# Fitting a minibinder to a LytTR DNA-binding domain

A tyrosine on one strand of the target is the landmark of this site, offering a binder both an aromatic ring to lean on and a hydroxyl to hydrogen bond with. The target is a LytTR family DNA-binding domain-containing protein from Spirosomataceae, and the 84-residue minibinder meets it with five strands and a loop. Everything said here about structures and outcomes comes from computational prediction, with nothing measured.

Target sequence: MKITNNDPEESSLCRSISVHCVNSTISLSPPDITCMEGEGNYTYIYTYSGKKYLVPKTIKNLHTHLNNDDDFIRVHKSYLINTNHIVDYTDVDRTIKMAGGKEVYISRRKSKEINRKLSNVL

Starting binder: NLYYDVELKQLGEEKTLPIDGEIYTNRLYEFVVKGKTHQVSFLRLPSGQIEVHHSYEDDLVSQDKVDNEDEAMDVLNEIIKELQ

Folding the sequences together gives this model.
């Protein structure tokens, strides 16, 4: 993954990131990313437009390349979400509905901590 | 003189990964060299080519694009050889 900053007033939240996808390299703006889902040694990156990208990097690696942006919260070993794109959250079912239609799950073990984090940003 | 004295383990079955209406298939291998766990995947593209992705500790270490499985195995063998 390569990070490219095209914003003249540099900010970690506004930087475009270049991701090596299968068959291509693309630039993604972090605000356009709704969530990420782990799949073996790959990660699906979901975007606001509904497009899905497959990159050969782990969620941990990708989050680090986003400078551990606080808008992105690891809610499950398999899910990283952008809190700016949460559409609905149901504590009882431990599910979060993201813009673009993807539903993700909060791990049972971490639910109390995640609920606290989400209450601070929602 | 054997550089392949490494147990290569396929993790699970091959998986179909649909992306934008096209079908990719992934075969994931795991192996240990000098106490370090590495993963290599053969991702078959819709074109029939294979991308070989070597991962270690959450990072992509290398990638290669080859035309068939025999060439993908050659890449994997070179990865193992260089790690020893």
């Amino acid at each position: 993954m390569k990070i490219t900053n095209n914003d003249p007033e540099e900010s970690s939240l506004c930087r475009s990131i270049s991701v090596h996808c299968v068959n291509s390299t693309i630039s993604l703006s972090p605000p356009d990313i709704t969530c990420m889902e782990g799949e073996g040694n790959y990660t699906y990156i979901y975007t606001y437009s509904g497009k899905k990208y497959l990159v050969p990097k782990t969620i941990k690696n990708l989050h680090t390349h986003l400078n551990n942006d606080d808008d992105f919260i690891r809610v499950h070993k398999s899910y990283l979400i952008n809190t700016n794109h949460i559409v609905d959250y149901t504590d009882v079912d431990r599910t979060i509905k993201m813009a673009g239609g993807k539903e993700v799950y909060i791990s049972r073990r971490k639910s109390k901590e995640i609920n606290r984090k989400l209450s601070n940003v929602l | 003189n054997l550089y392949y004295d490494v147990e290569l383990k396929q993790l699970g079955e091959e998986k179909t990964l649909p992306i934008d209406g096209e079908i990719y298939t992934n075969r994931l291998y795991e192996f240990v060299v000098k106490g370090k766990t590495h993963q290599v995947s053969f991702l078959r593209l819709p074109s029939g080519q294979i991308e070989v992705h070597h991962s270690y500790e959450d990072d992509l270490v290398s990638q290669d694009k080859v035309d068939n499985e025999d060439e993908a195995m050659d890449v994997l063998n070179e990865i193992i050889k260089e790690l020893q």

At the start, binder residues N26, S41, L43 and H53 surround that tyrosine, target Y42. Mutations are always in the binder, and each variant is built on and compared with the reference, meaning the best design so far.

## Around target N41 and the binder loop

L28I+K65I ranks worse than the starting design. Binder L28, on strand 2, rests against target N41, and binder K65, on strand 5, hydrogen bonds to target N23. An isoleucine side chain cannot make that bond, but the variant has no reliably predicted pose, so the cause stays open.

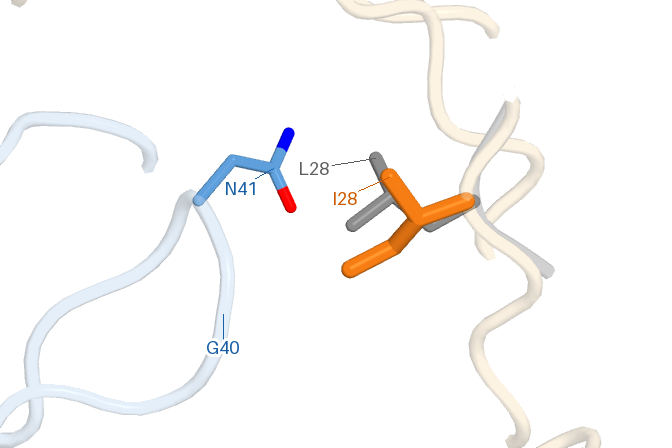
L28I beside target G40 and N41, with the old side chain gray, the new one orange and target residues blue. Throughout, dashed lines are the polar contacts of just the one model drawn; the text counts only contacts that most of the models share.

S41V+D58L is predicted to be strongly deleterious. On strand 3, binder S41 hydrogen bonds to target N41 and Y42, while D58 in the binder loop forms a salt bridge with target K60. The variant cannot be placed with confidence. Both replacements are nonpolar, so losing either set of polar contacts could be responsible.

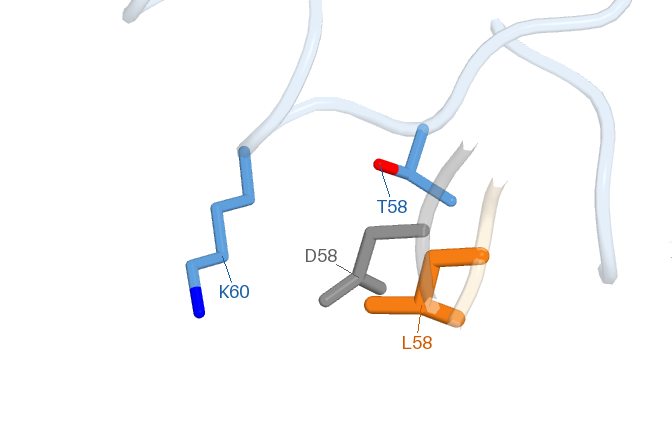
D58L with target T58 and K60.

## Strands 1 and 5

I19L+Q63E ranks better and becomes the reference. On strand 1, binder residue 19 shifts from target L54 to K52 and Y53. On strand 5, E63 adds a hydrogen bond to target H20, which the glutamine only lay against. Elsewhere, binder L17 picks up target Y42 and L54, and binder N26 bonds to target N41. Strand 1 may be seated better, though neither mutation can be credited alone.

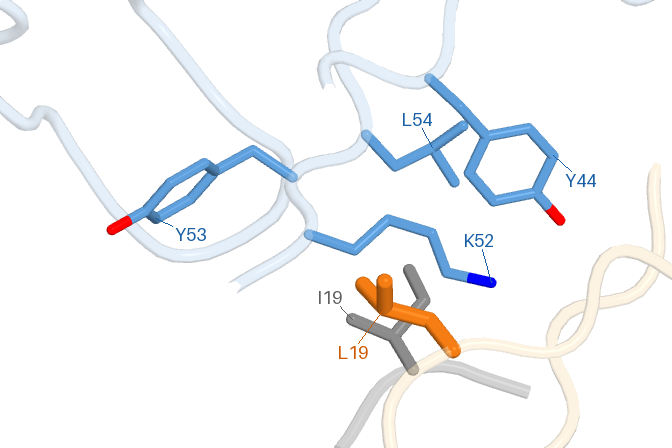
I19L among target Y44, K52, Y53 and L54.

L17R+D59L underperforms in silico. Binder L17 lies against target E39, Y42 and L54, and arginine trades that packing for a salt bridge to E39 and a hydrogen bond to Y44. On strand 5, D59L gives up a hydrogen bond to target N61, and binder N26 also loses its hold on target N41 and Y42. The new polar contacts apparently do not cover these losses.

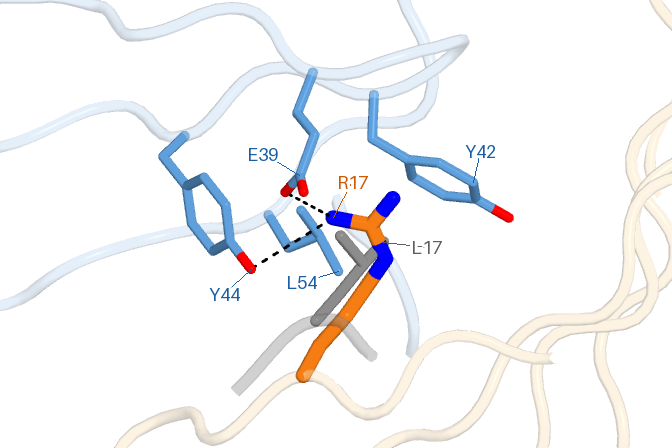
L17R with target E39, Y42, Y44 and L54.

L19F+E63S is predicted to weaken binding. Phenylalanine contacts target Y53 and L54 where leucine contacts K52 and Y53, and serine preserves the hydrogen bond to target H20. Binder D59 even gains a salt bridge with target K57, so the contacts do not explain the decline.

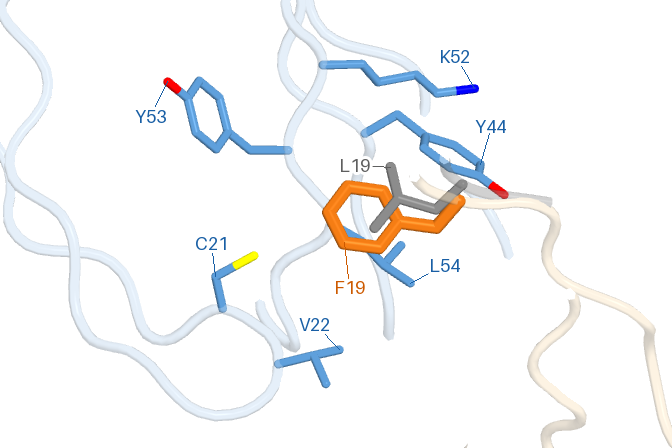
L19F near target V22, Y44, K52, Y53 and L54.

## The faces around target Y42, V22 and P56

L43F ranks worse. Binder L43, on strand 3, spans target V22 and Y42. The ring keeps both and reaches target L54 too, but the hydrogen bond from binder S41 to target Y42 disappears. In this setting, the extra bulk may disturb its neighbor on the strand.

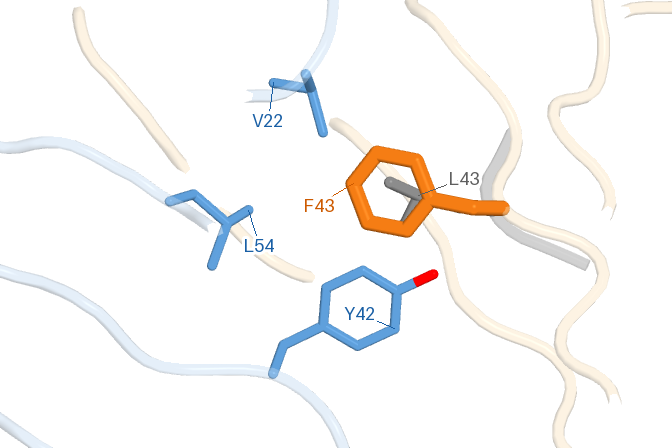
L43F against target V22, Y42 and L54.

D59S+L60M underperforms by a wide margin in silico. Serine retains the hydrogen bond to target N61, and the adjacent strand 5 side chain moves from target K57 to P56 on becoming methionine. Binder S41 also stops resting against target Y42. Removing a negative charge near the target's lysines could matter, but these modest contact changes hardly account for so large a drop.

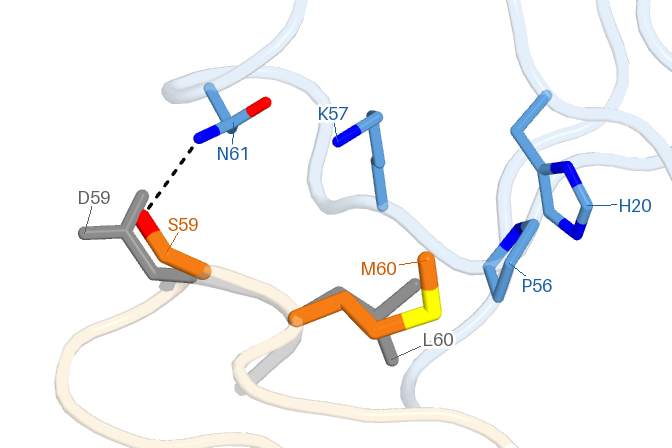
D59S and L60M with target H20, P56, K57 and N61.

K15Q+L43K is predicted to weaken binding greatly, and it yields no dependable pose. In the reference, binder K15 on strand 1 pairs with target E39, and binder L43 covers target V22 and Y42. Putting a charged lysine on that nonpolar patch is plausibly costly, although the salt bridge is removed at the same time.

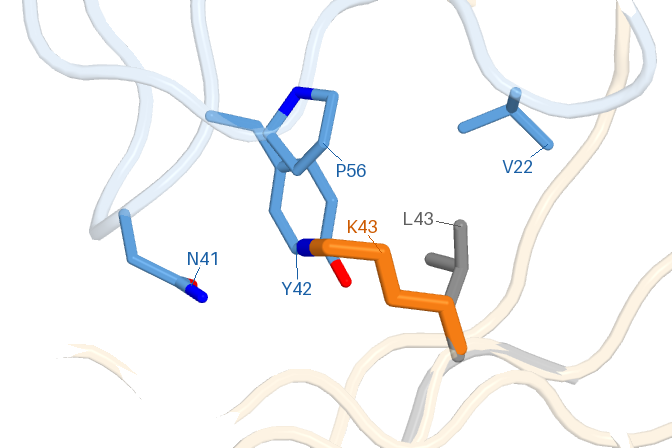
L43K, overlaid on the reference pose, with target V22, N41, Y42 and P56.

Y24N+E63T is predicted to be neutral, so the reference stands. Binder Y24, on strand 2, leans on target V22, whereas asparagine only grazes V22 and L54. Threonine lets go of target H20. The salt bridge from binder K15 and the bond from binder S41 to target Y42 vanish as well, suggesting that none of these contacts is indispensable here.

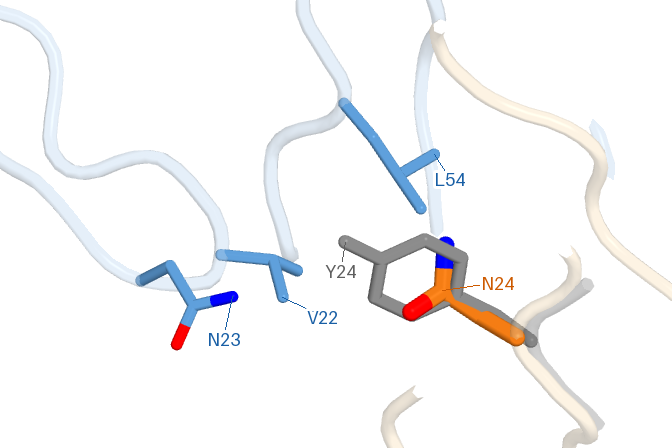
Y24N beside target V22, N23 and L54.

N26Y+L45Y outperforms the reference in silico, and both mutations are carried forward. On strand 2, Y26 exchanges the asparagine's hydrogen bond to target N41 for one to E39, and lies against target E39 and Y42. On strand 3, Y45 settles onto target V22 and N23, which leucine scarcely reaches. Binder Q39 now bonds to target N41 as binder S41 releases it, and binder L17 adds target Y44. The larger rings probably fill unused space, though their separate shares are unknown.

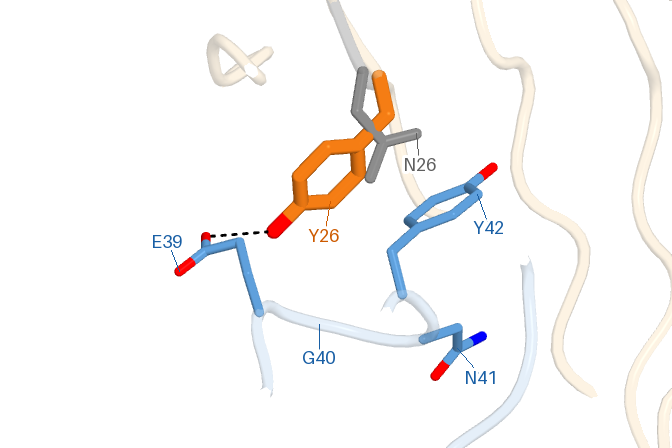
N26Y with target E39, G40, N41 and Y42.

L43M+E63T ranks level with the new reference and is not kept. Methionine, flexible and nonpolar, covers target V22 and Y42 just as leucine does. Threonine again gives up the hydrogen bond to target H20, which supports the idea that this bond contributes little.

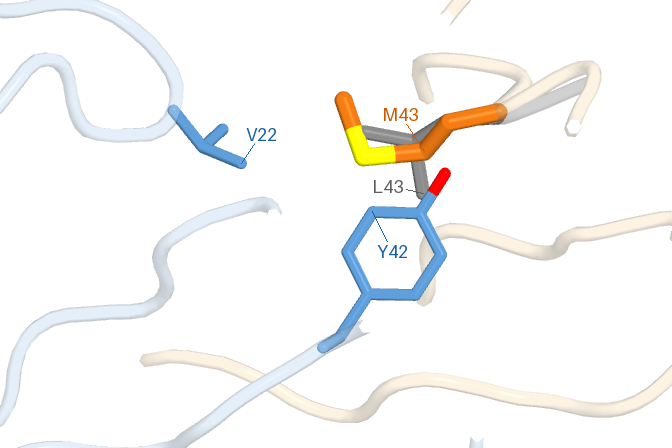
L43M against target V22 and Y42.

## Strand 1 along target Y44 and L54

L17A+L43I ranks far worse. By now binder L17 touches target E39, Y42, Y44 and L54, a surface that alanine is too short to span. Isoleucine also brings the branch point at binder position 43 closer to the backbone, which may fit target V22 and Y42 less well. With no trustworthy pose for the variant, both explanations remain conjecture.

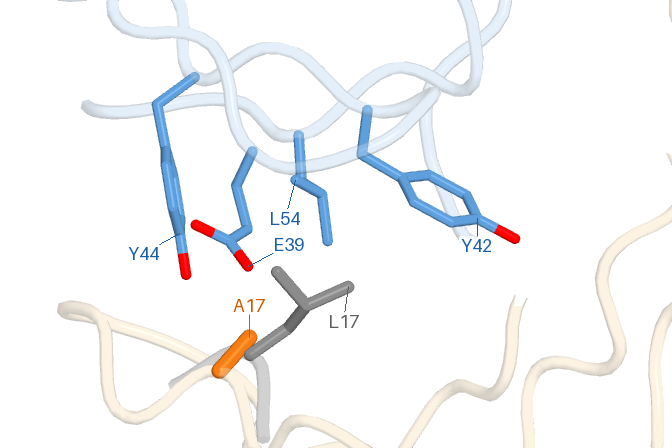
L17A, superimposed on the reference pose, with target E39, Y42, Y44 and L54.

P18F leaves the ranking about unchanged, and proline stays. The backbone of binder P18 hydrogen bonds to target Y44, while phenylalanine merely brushes target K52, and binder L17 loses most of its packing. New contacts may compensate: binder D20 pairs with target K51, and binder L28 and S41 engage target N41.

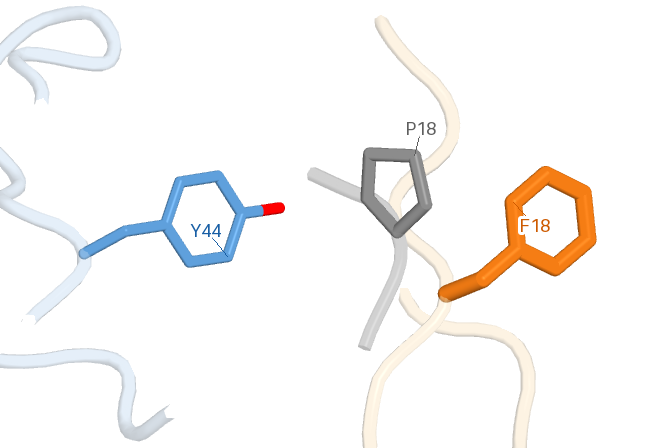
P18F next to target Y44.

For P18W+L19W, the prediction is much weaker binding, with no convincing placement on the target. In the reference, these binder residues supply the backbone bond to target Y44 and contact with target K52 and L54. Adjacent tryptophans may simply be too bulky for this stretch.

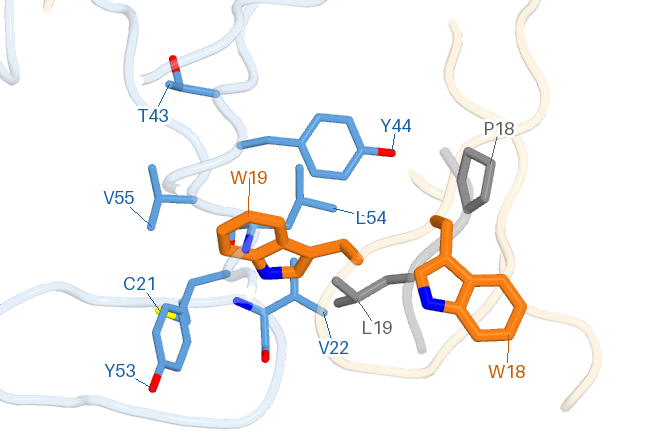
P18W and L19W, overlaid on the reference pose, near target V22, Y44, Y53 and L54.

## Strands 3 to 5, facing target N41 and P56

L60V+K65R is predicted to be deleterious. Binder L60 lies across target P56 and K57, but the shorter valine reaches only P56. Binder residue 65 skims target N23 whether it is lysine or arginine, so reduced packing at position 60 is the likelier cause, though it is not isolated.

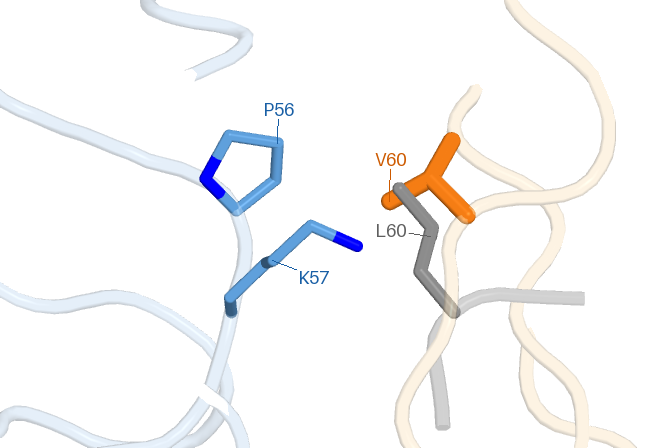
L60V with target P56 and K57.

S41N+S55H is predicted to strengthen binding, making it the new reference. Binder N41 still rests on target Y42, but its hydrogen bond goes to target N41 where the serine's goes to Y42. On strand 4, S55 hardly reaches target N41, whereas histidine lies against it and bonds to the backbone of target P56. A salt bridge also forms between binder D20 and target K51. Longer polar side chains seem to bridge gaps that the serines leave.

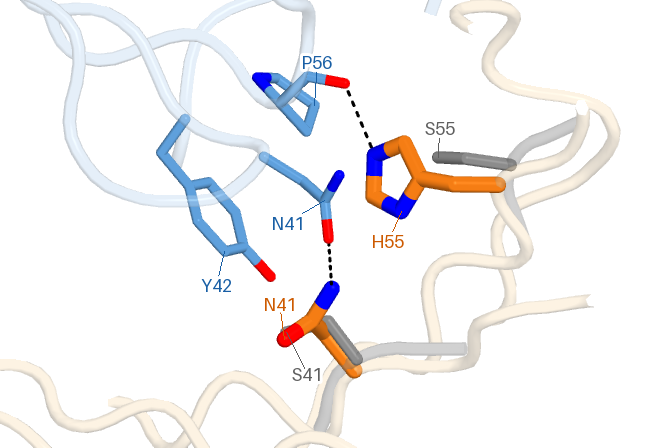
S41N and S55H with target N41, Y42 and P56.

L43F, tried on this reference, is predicted to be neutral and is not adopted. The ring again adds target L54 to V22 and Y42, while binder L19 loses target L54 and binder D20 loses its salt bridge. The outcome may differ from before because there is no longer a binder S41 bond to disrupt, although other positions have changed too.

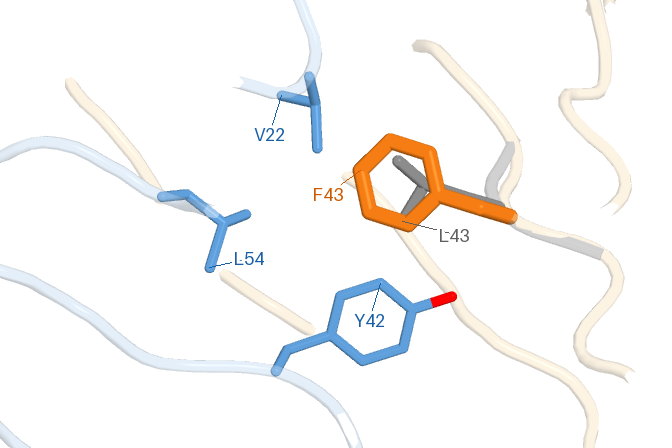
L43F with target V22, Y42 and L54.

Q39K+H55F ranks far worse. On strand 3, lysine drops the glutamine's hydrogen bond to target N41. Phenylalanine touches target N41 and P56 but has no donor for the P56 backbone. The bond between binder N41 and target N41 goes too, as do the salt bridge from binder D58 to target K60 and the contact of binder L19 with target L54. The pair appears to unravel a polar network.

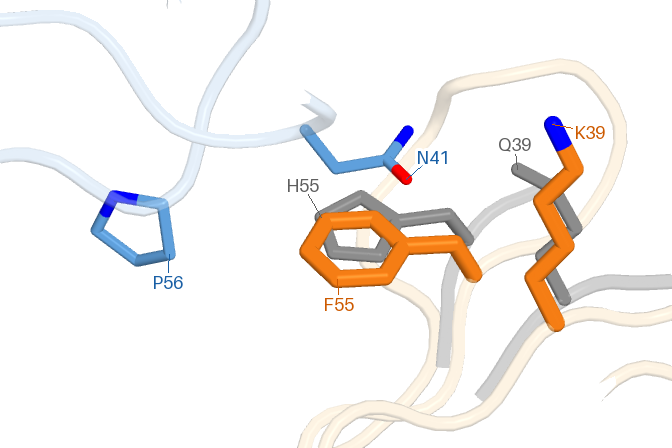
Q39K and H55F beside target N41 and P56.

E51A is predicted to be beneficial and is kept. Neither glutamate nor alanine at this strand 4 position makes lasting contact with the target, and the salt bridge from binder D20 to target K51 is lost. The gain belongs to this one mutation, but the contacts do not explain it.

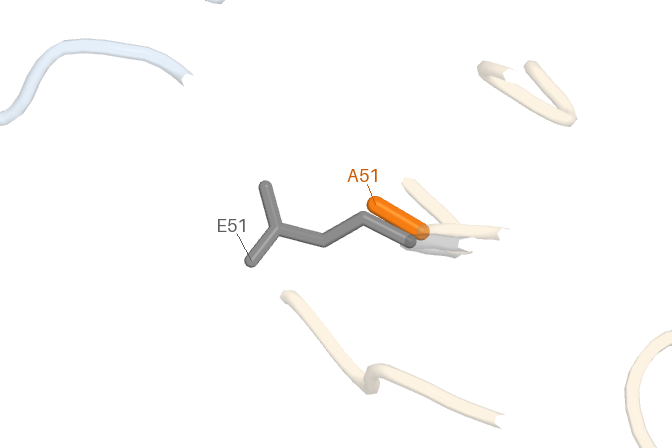
E51A, with no target residue close enough to be drawn.

## The interface as a whole

The best design carries I19L+N26Y+S41N+L45Y+E51A+S55H+Q63E. It ranks far better than the start, and its interface is predicted with confidence.

Final binder: NLYYDVELKQLGEEKTLPLDGEIYTYRLYEFVVKGKTHQVNFLRYPSGQIAVHHHYEDDLVSEDKVDNEDEAMDVLNEIIKELQ

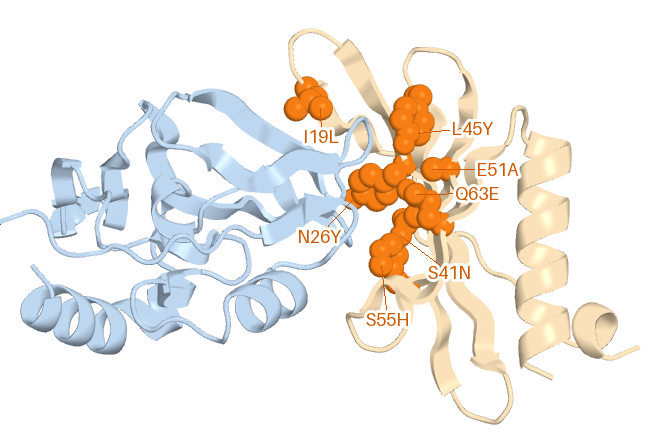
The final complex, with the target pale blue, the binder pale orange and side chains that differ from the start as orange spheres.

The predictions favor nonpolar cover over target V22, Y42, Y44 and L54. Leucines at binder positions 17, 19 and 43 provide it, with methionine apparently tolerated at 43. Tyrosines at 26 and 45, favored as a pair, combine packing with hydrogen bonds to target E39 and the V22 backbone. Binder L60 covers target P56 and K57.

Around target N41, Y42 and P56, the favored side chains can hydrogen bond: binder Q39, N41 and H55, alongside H53, which is never varied. Binder aspartates 58 and 59 meet target K60 and N61. Alanine is preferred to glutamate at binder position 51, while positions 24 and 63 look more forgiving.

The predictions argue against a charge at binder position 17 or 43, shortening L17 or L60, large aromatics at 19, and nonpolar replacements at 41, 55, 58 or 59. These warnings come from paired mutations, so each is provisional on its own. Phenylalanine at 43, tested alone, adds contact without ever improving the ranking.